# Substitutions in a minibinder against a Bacteroidota thioredoxin

The starting design is a 68-residue helical minibinder that rests on a largely helical surface of its target, a thioredoxin from Bacteroidota. All structures and outcomes described here are unverified predictions from a structural model, not measurements.

Target sequence: MTFQHYQGYFDEILKTVNPQPPYDNESYLQYTKLNWSRSQRWLKQNPLTTETVKAIAAITQKQQWAVITEPWCGDAAHIVPILYLMSALNDKIDFKLQLRDTDSEIERYLTNGTRSIPILIVRDEKGADLFHWGPRPAVAKKVYEELKEKKADFETAKIALQQVYNADKSLGIQEEVSRLLLEYN

Starting design: DLEDLYQRFLDALYNDDYDLAEELFFRLKRRLRRIRREGEVPFYGEQTVRFYEVVLDEFDEDFSDRYQ

Predicted complex (target, then binder):
Amino acid sequence: MTFQHYQGYFDEILKTVNPQPPYDNESYLQYTKLNWSRSQRWLKQNPLTTETVKAIAAITQKQQWAVITEPWCGDAAHIVPILYLMSALNDKIDFKLQLRDTDSEIERYLTNGTRSIPILIVRDEKGADLFHWGPRPAVAKKVYEELKEKKADFETAKIALQQVYNADKSLGIQEEVSRLLLEYN
Amino acid sequence: DLEDLYQRFLDALYNDDYDLAEELFFRLKRRLRRIRREGEVPFYGEQTVRFYEVVLDEFDEDFSDRYQ
Repeated sequence: MTFQHYQGYFDEILKTVNPQPPYDNESYLQYTKLNWSRSQRWLKQNPLTTETVKAIAAITQKQQWAVITEPWCGDAAHIVPILYLMSALNDKIDFKLQLRDTDSEIERYLTNGTRSIPILIVRDEKGADLFHWGPRPAVAKKVYEELKEKKADFETAKIALQQVYNADKSLGIQEEVSRLLLEYN
Repeated sequence: DLEDLYQRFLDALYNDDYDLAEELFFRLKRRLRRIRREGEVPFYGEQTVRFYEVVLDEFDEDFSDRYQ
């Protein structure tokens, strides 16, 4: 699906009376509302650095970007808007999204055996993998692993990861993806 | 209550009602400060209060600049 189609799907969940699972769960629906506002905030801020702009401009051959995501994913709410903004700088990039649980390649891109999202897959014009990235930038991965080691509950993890993304200002996302783009250019 | 104010804040953001969202943002901030000052955190739970505080901090820049 295109980014506009994904945003439409996301919006439809929030305005539908009696939405489909998992959004029939009030906690999922309320958290998805927050994720919408996060996503819109990142899109409005458009926080791309000069270094990121240069890395995207260096792409001279067509690429396919596939992003595996879901509206209920808190990490995705911070990451997917940044990936979209990066892709929009260069018309060599074809940007598409996949819903993890409906129609996706997630089983080929497991993280330590888990179906963690978001996942960015970058392919050449012929569809061969150049690299994949995710589900989290290093600053967030470090916090996530500490929380997992301590067996923190879901609410504690949401709070800690939220603080990391807010403090990092998307820089880890941009730097790591840009480095990989330059490496596999 | 606190949860009701929070959901109204999210709804205002979703509907692009930024005047209402701003009003609710500052009401939530004041309520949370009062909850901590008055020792009311045990009635809500530390994680719940902390969650709301962290969410509001995410949107500080959206509302702070309008008063400078």

Binder helix 1 lies along target Q30, K33, L34 and S37, with its Y14 reaching target D11, L14 and W36. Binder helix 4 runs from target D153 and T156, past I159 and L34, to a basic patch formed by target R38, R41 and K169. Each variant is made from the best design so far and compared with it.

## 1. D11M+L13D+R50I+D62L

Binder D11 and D62 form salt bridges with target K33 and R41, respectively, while binder L13 rests on target S37 and binder R50 on target I159. Replacing all four gives a large predicted loss.

The variant cannot be placed reliably on the target. Removing salt bridges and putting a charge at a packing position could both contribute, but the substitutions cannot be judged separately.

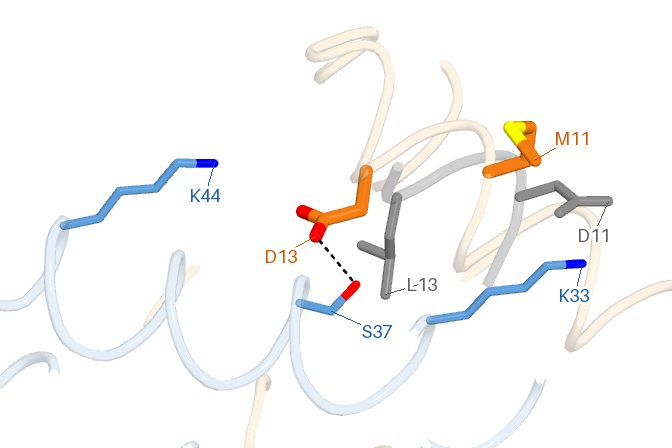
Binder L13D and D11M near target K33, S37 and K44, with old side chains in gray, new ones in orange and target residues in blue. Only one of the repeated predictions is pictured each time, with dashes for its possible hydrogen bonds; the discussion ignores those that don't recur across predictions.

## 2. E61R

The carboxylate of binder E61 pairs with target R41 and K169. With arginine in its place, the design is a poorer predicted binder.

Its binding mode is uncertain. The likely cause is charge reversal, which turns attraction to the target's basic side chains into repulsion.

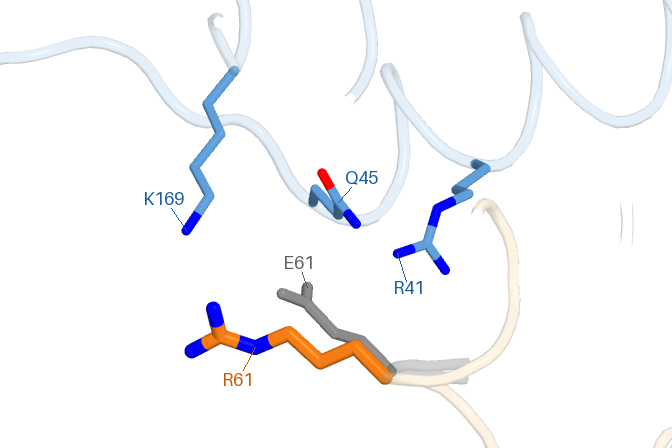
Binder E61R with target R41, Q45 and K169.

## 3. Y14T

Binder Y14 hydrogen-bonds to target D11 and lies against that residue, L14 and W36. The threonine variant ranks worse.

No dependable arrangement emerges. Threonine retains a hydroxyl, but it is probably too short to reach target D11 or to cover the nonpolar surface that the ring occupies.

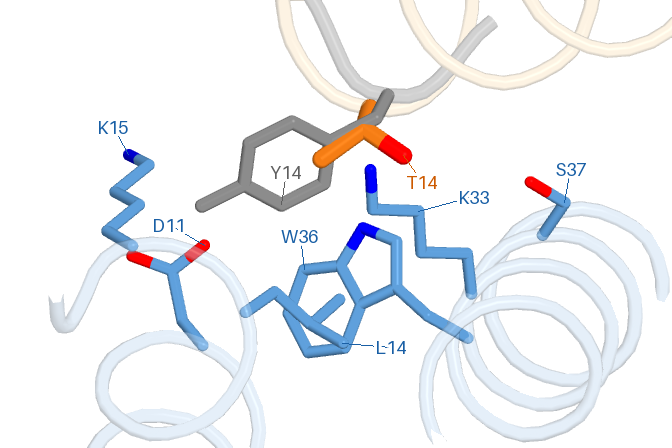
Binder Y14T with target D11, L14, K33 and W36.

## 4. Q47H

On helix 4, binder Q47 makes hydrogen bonds to target D153 and T156. Histidine leaves predicted binding about the same, and the starting design is retained.

H47 keeps the bond to target T156 and exchanges the one to D153 for contact with E155. Binder F51 also comes against target L34. This edge of the site seems to tolerate different polar side chains.

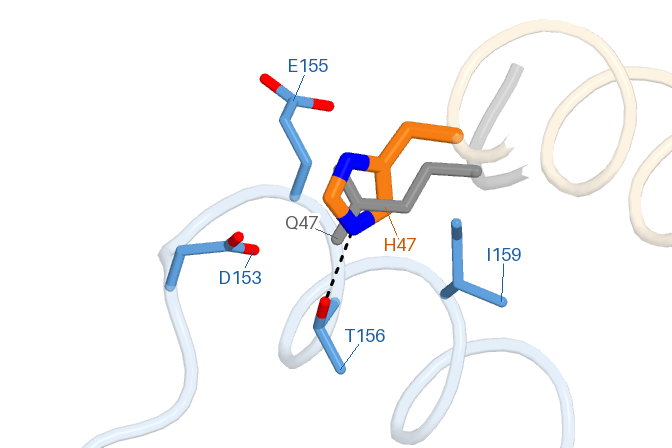
Binder Q47H with target D153, E155, T156 and I159.

## 5. Y6L

Binder Y6 only grazes target L34. The leucine variant is predicted to bind more weakly.

Its position on the target is unresolved, and so marginal a contact does not explain the result.

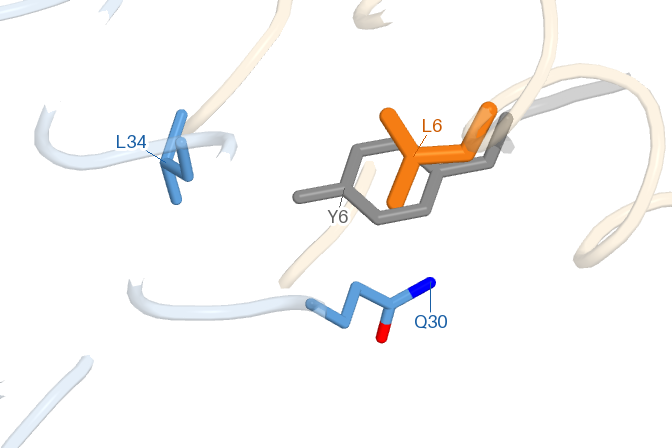
Binder Y6L with target Q30 and L34.

## 6. L10F

Binder L10 sits against target K33 and L34. Phenylalanine here ranks far worse.

No well-defined complex is predicted. Both side chains are hydrophobic, so size and shape are the likely problem: a rigid ring may hold helix 1 away from the target.

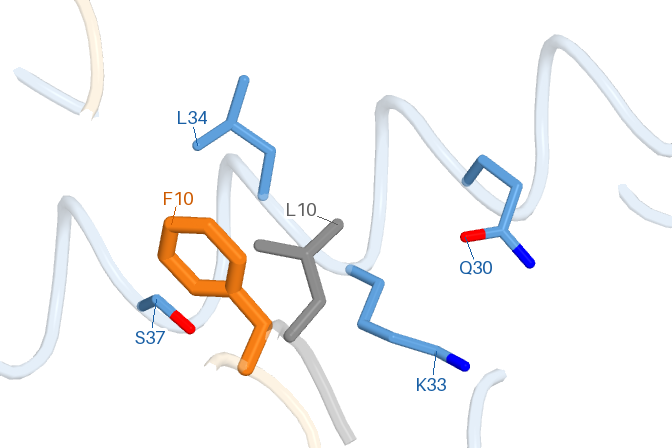
Binder L10F with target Q30, K33, L34 and S37.

## 7. F51Q

The ring of binder F51 leans on target I159. Changing it to glutamine brings a predicted loss.

The variant's placement is doubtful. A flexible amide probably covers the isoleucine less well than a flat ring does.

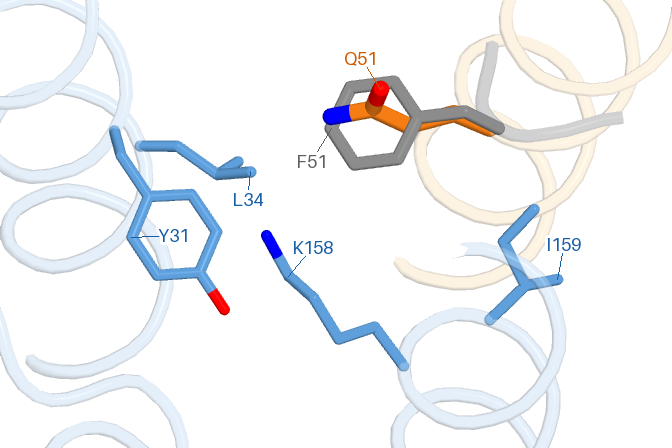
Binder F51Q with target Y31, L34, K158 and I159.

## 8. D11L+R50F+E58A+E61L

Binder D11 pairs with target K33, and binder R50 touches target I159. Binder E58 forms a salt bridge with target R38, contacts N166 and makes a backbone hydrogen bond to R41, while binder E61 pairs with target R41 and K169. With all four made nonpolar, the design is a much poorer predicted binder.

It has no trustworthy binding mode. Stripping several acids from a surface facing lysines and arginines is a plausible cause, although no single substitution can be blamed.

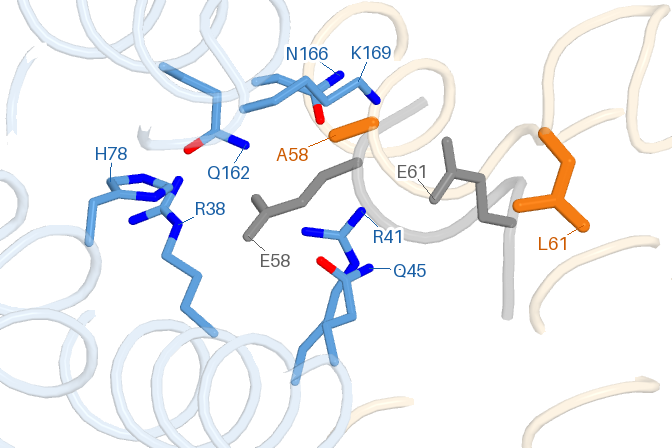
Binder E58A and E61L, with the variant laid onto the earlier design's pose, near target R38, R41, N166 and K169.

## 9. E61K

Lysine replaces binder E61, the salt-bridge partner of target R41 and K169. Weaker binding is predicted.

The complex is again poorly defined. Since arginine and lysine both lower the ranking, the positive charge they share is the likely cause.

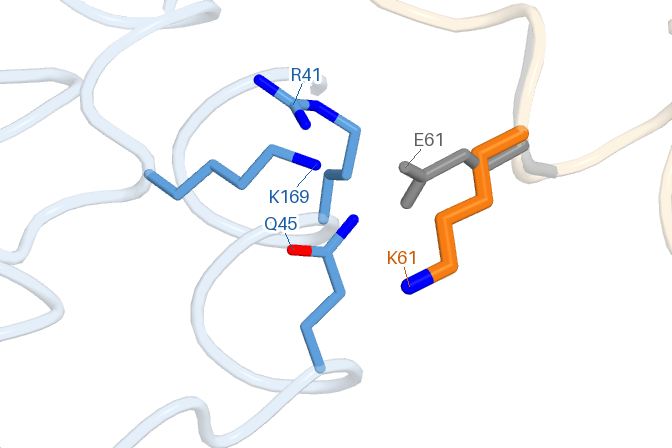
Binder E61K with target R41, Q45 and K169.

## 10. D11G+L13M+F51A+E61D

The original binder residues engage target K33 (from D11), S37 (from L13), I159 (from F51), and R41 and K169 (from E61). Together, the substitutions produce a large predicted loss.

No reliable contacts can be assigned. Glycine removes a salt bridge and may weaken helix 1, alanine removes a ring, and aspartate shortens the reach of a charge. Their individual effects are unknown.

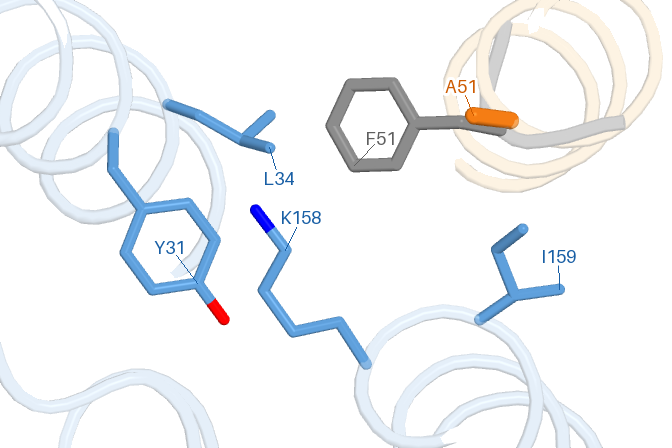
Binder F51A with target Y31, L34, K158 and I159.

## 11. L10V

Valine replaces binder L10, which contacts target K33 and L34. The variant is a better predicted binder and becomes the best design so far.

V10 keeps the same partners, and binder F51 now touches target Y31. Taken with the phenylalanine result, this suggests a tight space where a smaller hydrophobic side chain lets the binder seat more comfortably.

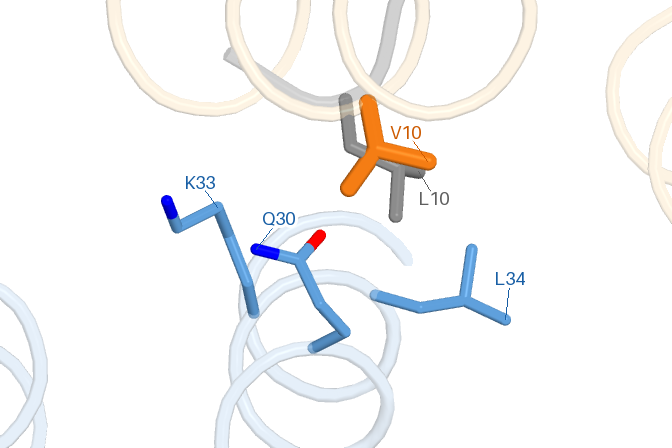
Binder L10V with target Q30, K33 and L34.

## 12. E58F

Binder E58 forms a salt bridge with target R38, lies against R38 and N166, and hydrogen-bonds to R41 through the backbone. Phenylalanine gives a large predicted gain and is carried forward with L10V.

F58 keeps the backbone bond and nestles among target R38, R41, W42, H78 and N166. The ring probably fills a pocket that glutamate leaves partly empty, its aromatic and arginine walls offering enough packing to outweigh the lost salt bridge.

Elsewhere, binder Q47 reaches target I159, and binder F51 leaves target Y31. Target R41 pairs with binder E61 and loses its salt bridge to binder D62.

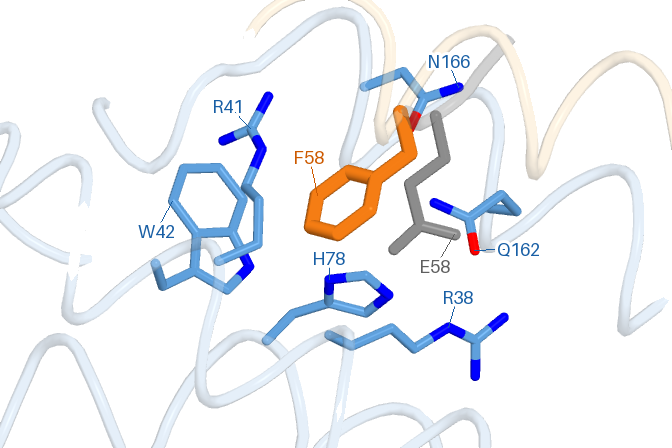
Binder E58F with target R38, R41, W42, H78 and N166.

## 13. Q7R+E22Y+Q47N+F51H

Binder Q7 touches target Q30, while binder E22, on helix 2, has no lasting target contact. Binder Q47 hydrogen-bonds to target D153 and T156 and contacts E155 and I159. Binder F51 lies against target L34, K158 and I159. The combination is predicted to bind more tightly, and all four substitutions are kept.

R7 adds a salt bridge to target E26 and a hydrogen bond to Q30, whereas Y22 makes no steady contact. N47 retains target T156 and I159, and H51 sits against target Y31 and I159. Binder D57 gains a hydrogen bond to target N166 and binder D62 regains target R41, while binder V54 leaves target I159.

The added polar contacts may account for the gain, though no substitution is isolated. Unlike glutamine, histidine preserves a flat ring at position 51, which may be why it is accommodated.

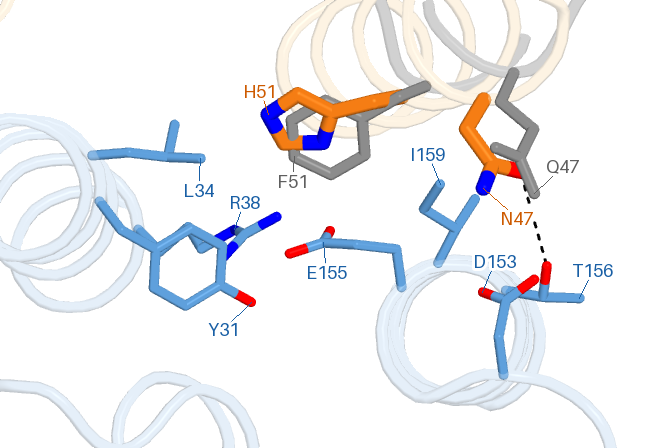
Binder Q47N and F51H with target Y31, L34, T156 and I159.

## 14. D16E+Y18W+F26L+D62E

Binder D16, in a loop, brushes target K44, and binder Y18, on helix 2, hydrogen-bonds to the same lysine. Binder F26 makes no steady target contact, and binder D62 pairs with target R41. This variant ranks better and becomes the best design so far.

E16, W18 and L26 have no persistent target partners. The longer E62 bridges both target R41 and K44, and binder D65 also pairs with R41. Against this, binder R66 comes close to the like-charged target K44, and target R41 loses its backbone bond with binder F58 and its contact with binder F59. Better charge pairing is a plausible explanation, but D62E is not tested alone.

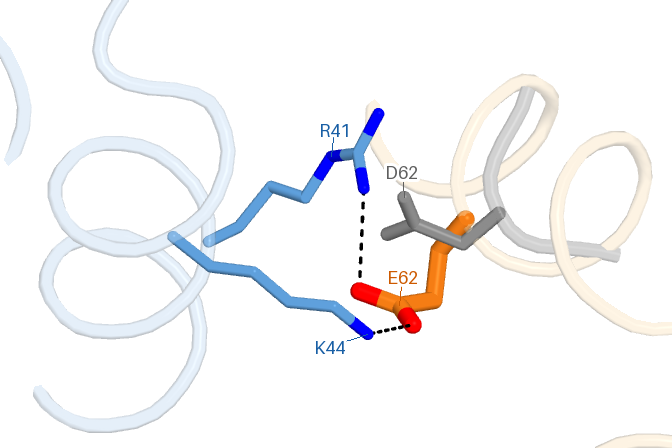
Binder D62E with target R41 and K44.

## 15. V10Y+Y14K+D57E+F59I

Binder V10 contacts target K33 and L34, and binder Y14 hydrogen-bonds to target D11 while covering L14, K33 and W36. Binder D57 hydrogen-bonds to target N166, and binder F59 rests on target S37 and R38. After these substitutions, the design is predicted to bind much more weakly.

Its placement is uncertain. A ring at position 10 and removal of the ring at position 14 each echo an earlier predicted loss, but the changes at 57 and 59 may also contribute.

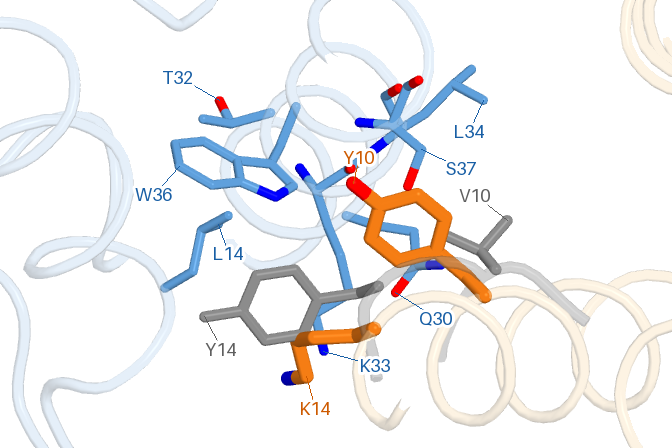
Binder Y14K and V10Y, with the variant laid onto the earlier design's pose, near target L14, K33, L34 and W36.

## 16. L13Y

Binder L13 lies against target S37. Tyrosine makes the design a poorer predicted binder, so leucine stays.

Y13 keeps that contact and adds a hydrogen bond to target K44, while binder F58 and F59 recover their interactions with target R41. However, binder V10 loses target L34, binder H51 loses target Y31, and binder F59 loses target R38. The larger ring may shift the binder, giving up more in packing than it gains.

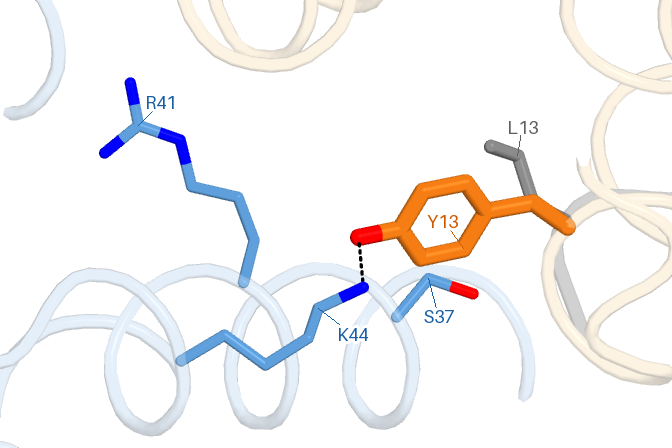
Binder L13Y with target S37, R41 and K44.

## The final design and what the target favors

The best design overall is variant 14, which carries Q7R+L10V+D16E+Y18W+E22Y+F26L+Q47N+F51H+E58F+D62E. It ranks far better than the starting design, and its interface is predicted with confidence.

Final design: DLEDLYRRFVDALYNEDWDLAYELFLRLKRRLRRIRREGEVPFYGENTVRHYEVVLDFFDEEFSDRYQ

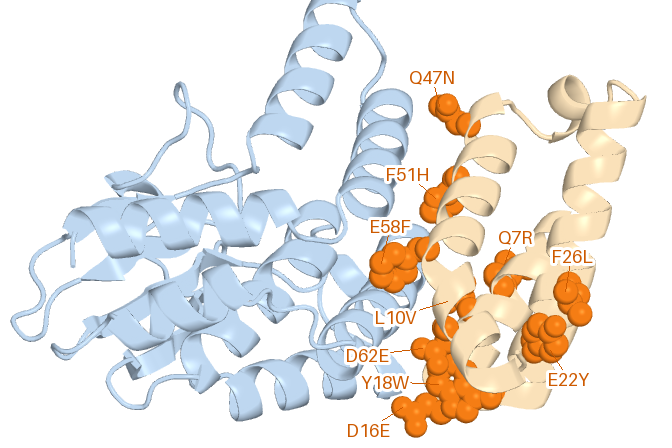
The final complex, with the target in pale blue, the binder in pale orange and side chains that differ from the start as orange spheres.

On binder helix 4, the predictions most clearly favor phenylalanine at 58, in the pocket formed by target R38, R41, W42, H78 and N166. Beside it, they favor acids facing target R41, K44 and K169, with the evidence strongest for binder E61 and less direct for E62 and D65. A flat ring at binder position 51 appears to suit target Y31 and I159, while position 47 accepts several polar side chains that hydrogen-bond to target T156.

On binder helix 1, they favor a small hydrophobic residue at 10 against target K33 and L34, and tyrosine at 14 against target D11, L14 and W36. Leucine is preferred to tyrosine at 13, and tyrosine to leucine at 6. The salt bridges from binder R7 to target E26 and from binder D11 to target K33 fit this surface, although neither is tested alone.

The predictions argue against bulky rings at binder positions 10 and 13, positive charge at 61, loss of the rings at 14 and 51, and wholesale replacement of the interface's charged residues with nonpolar ones.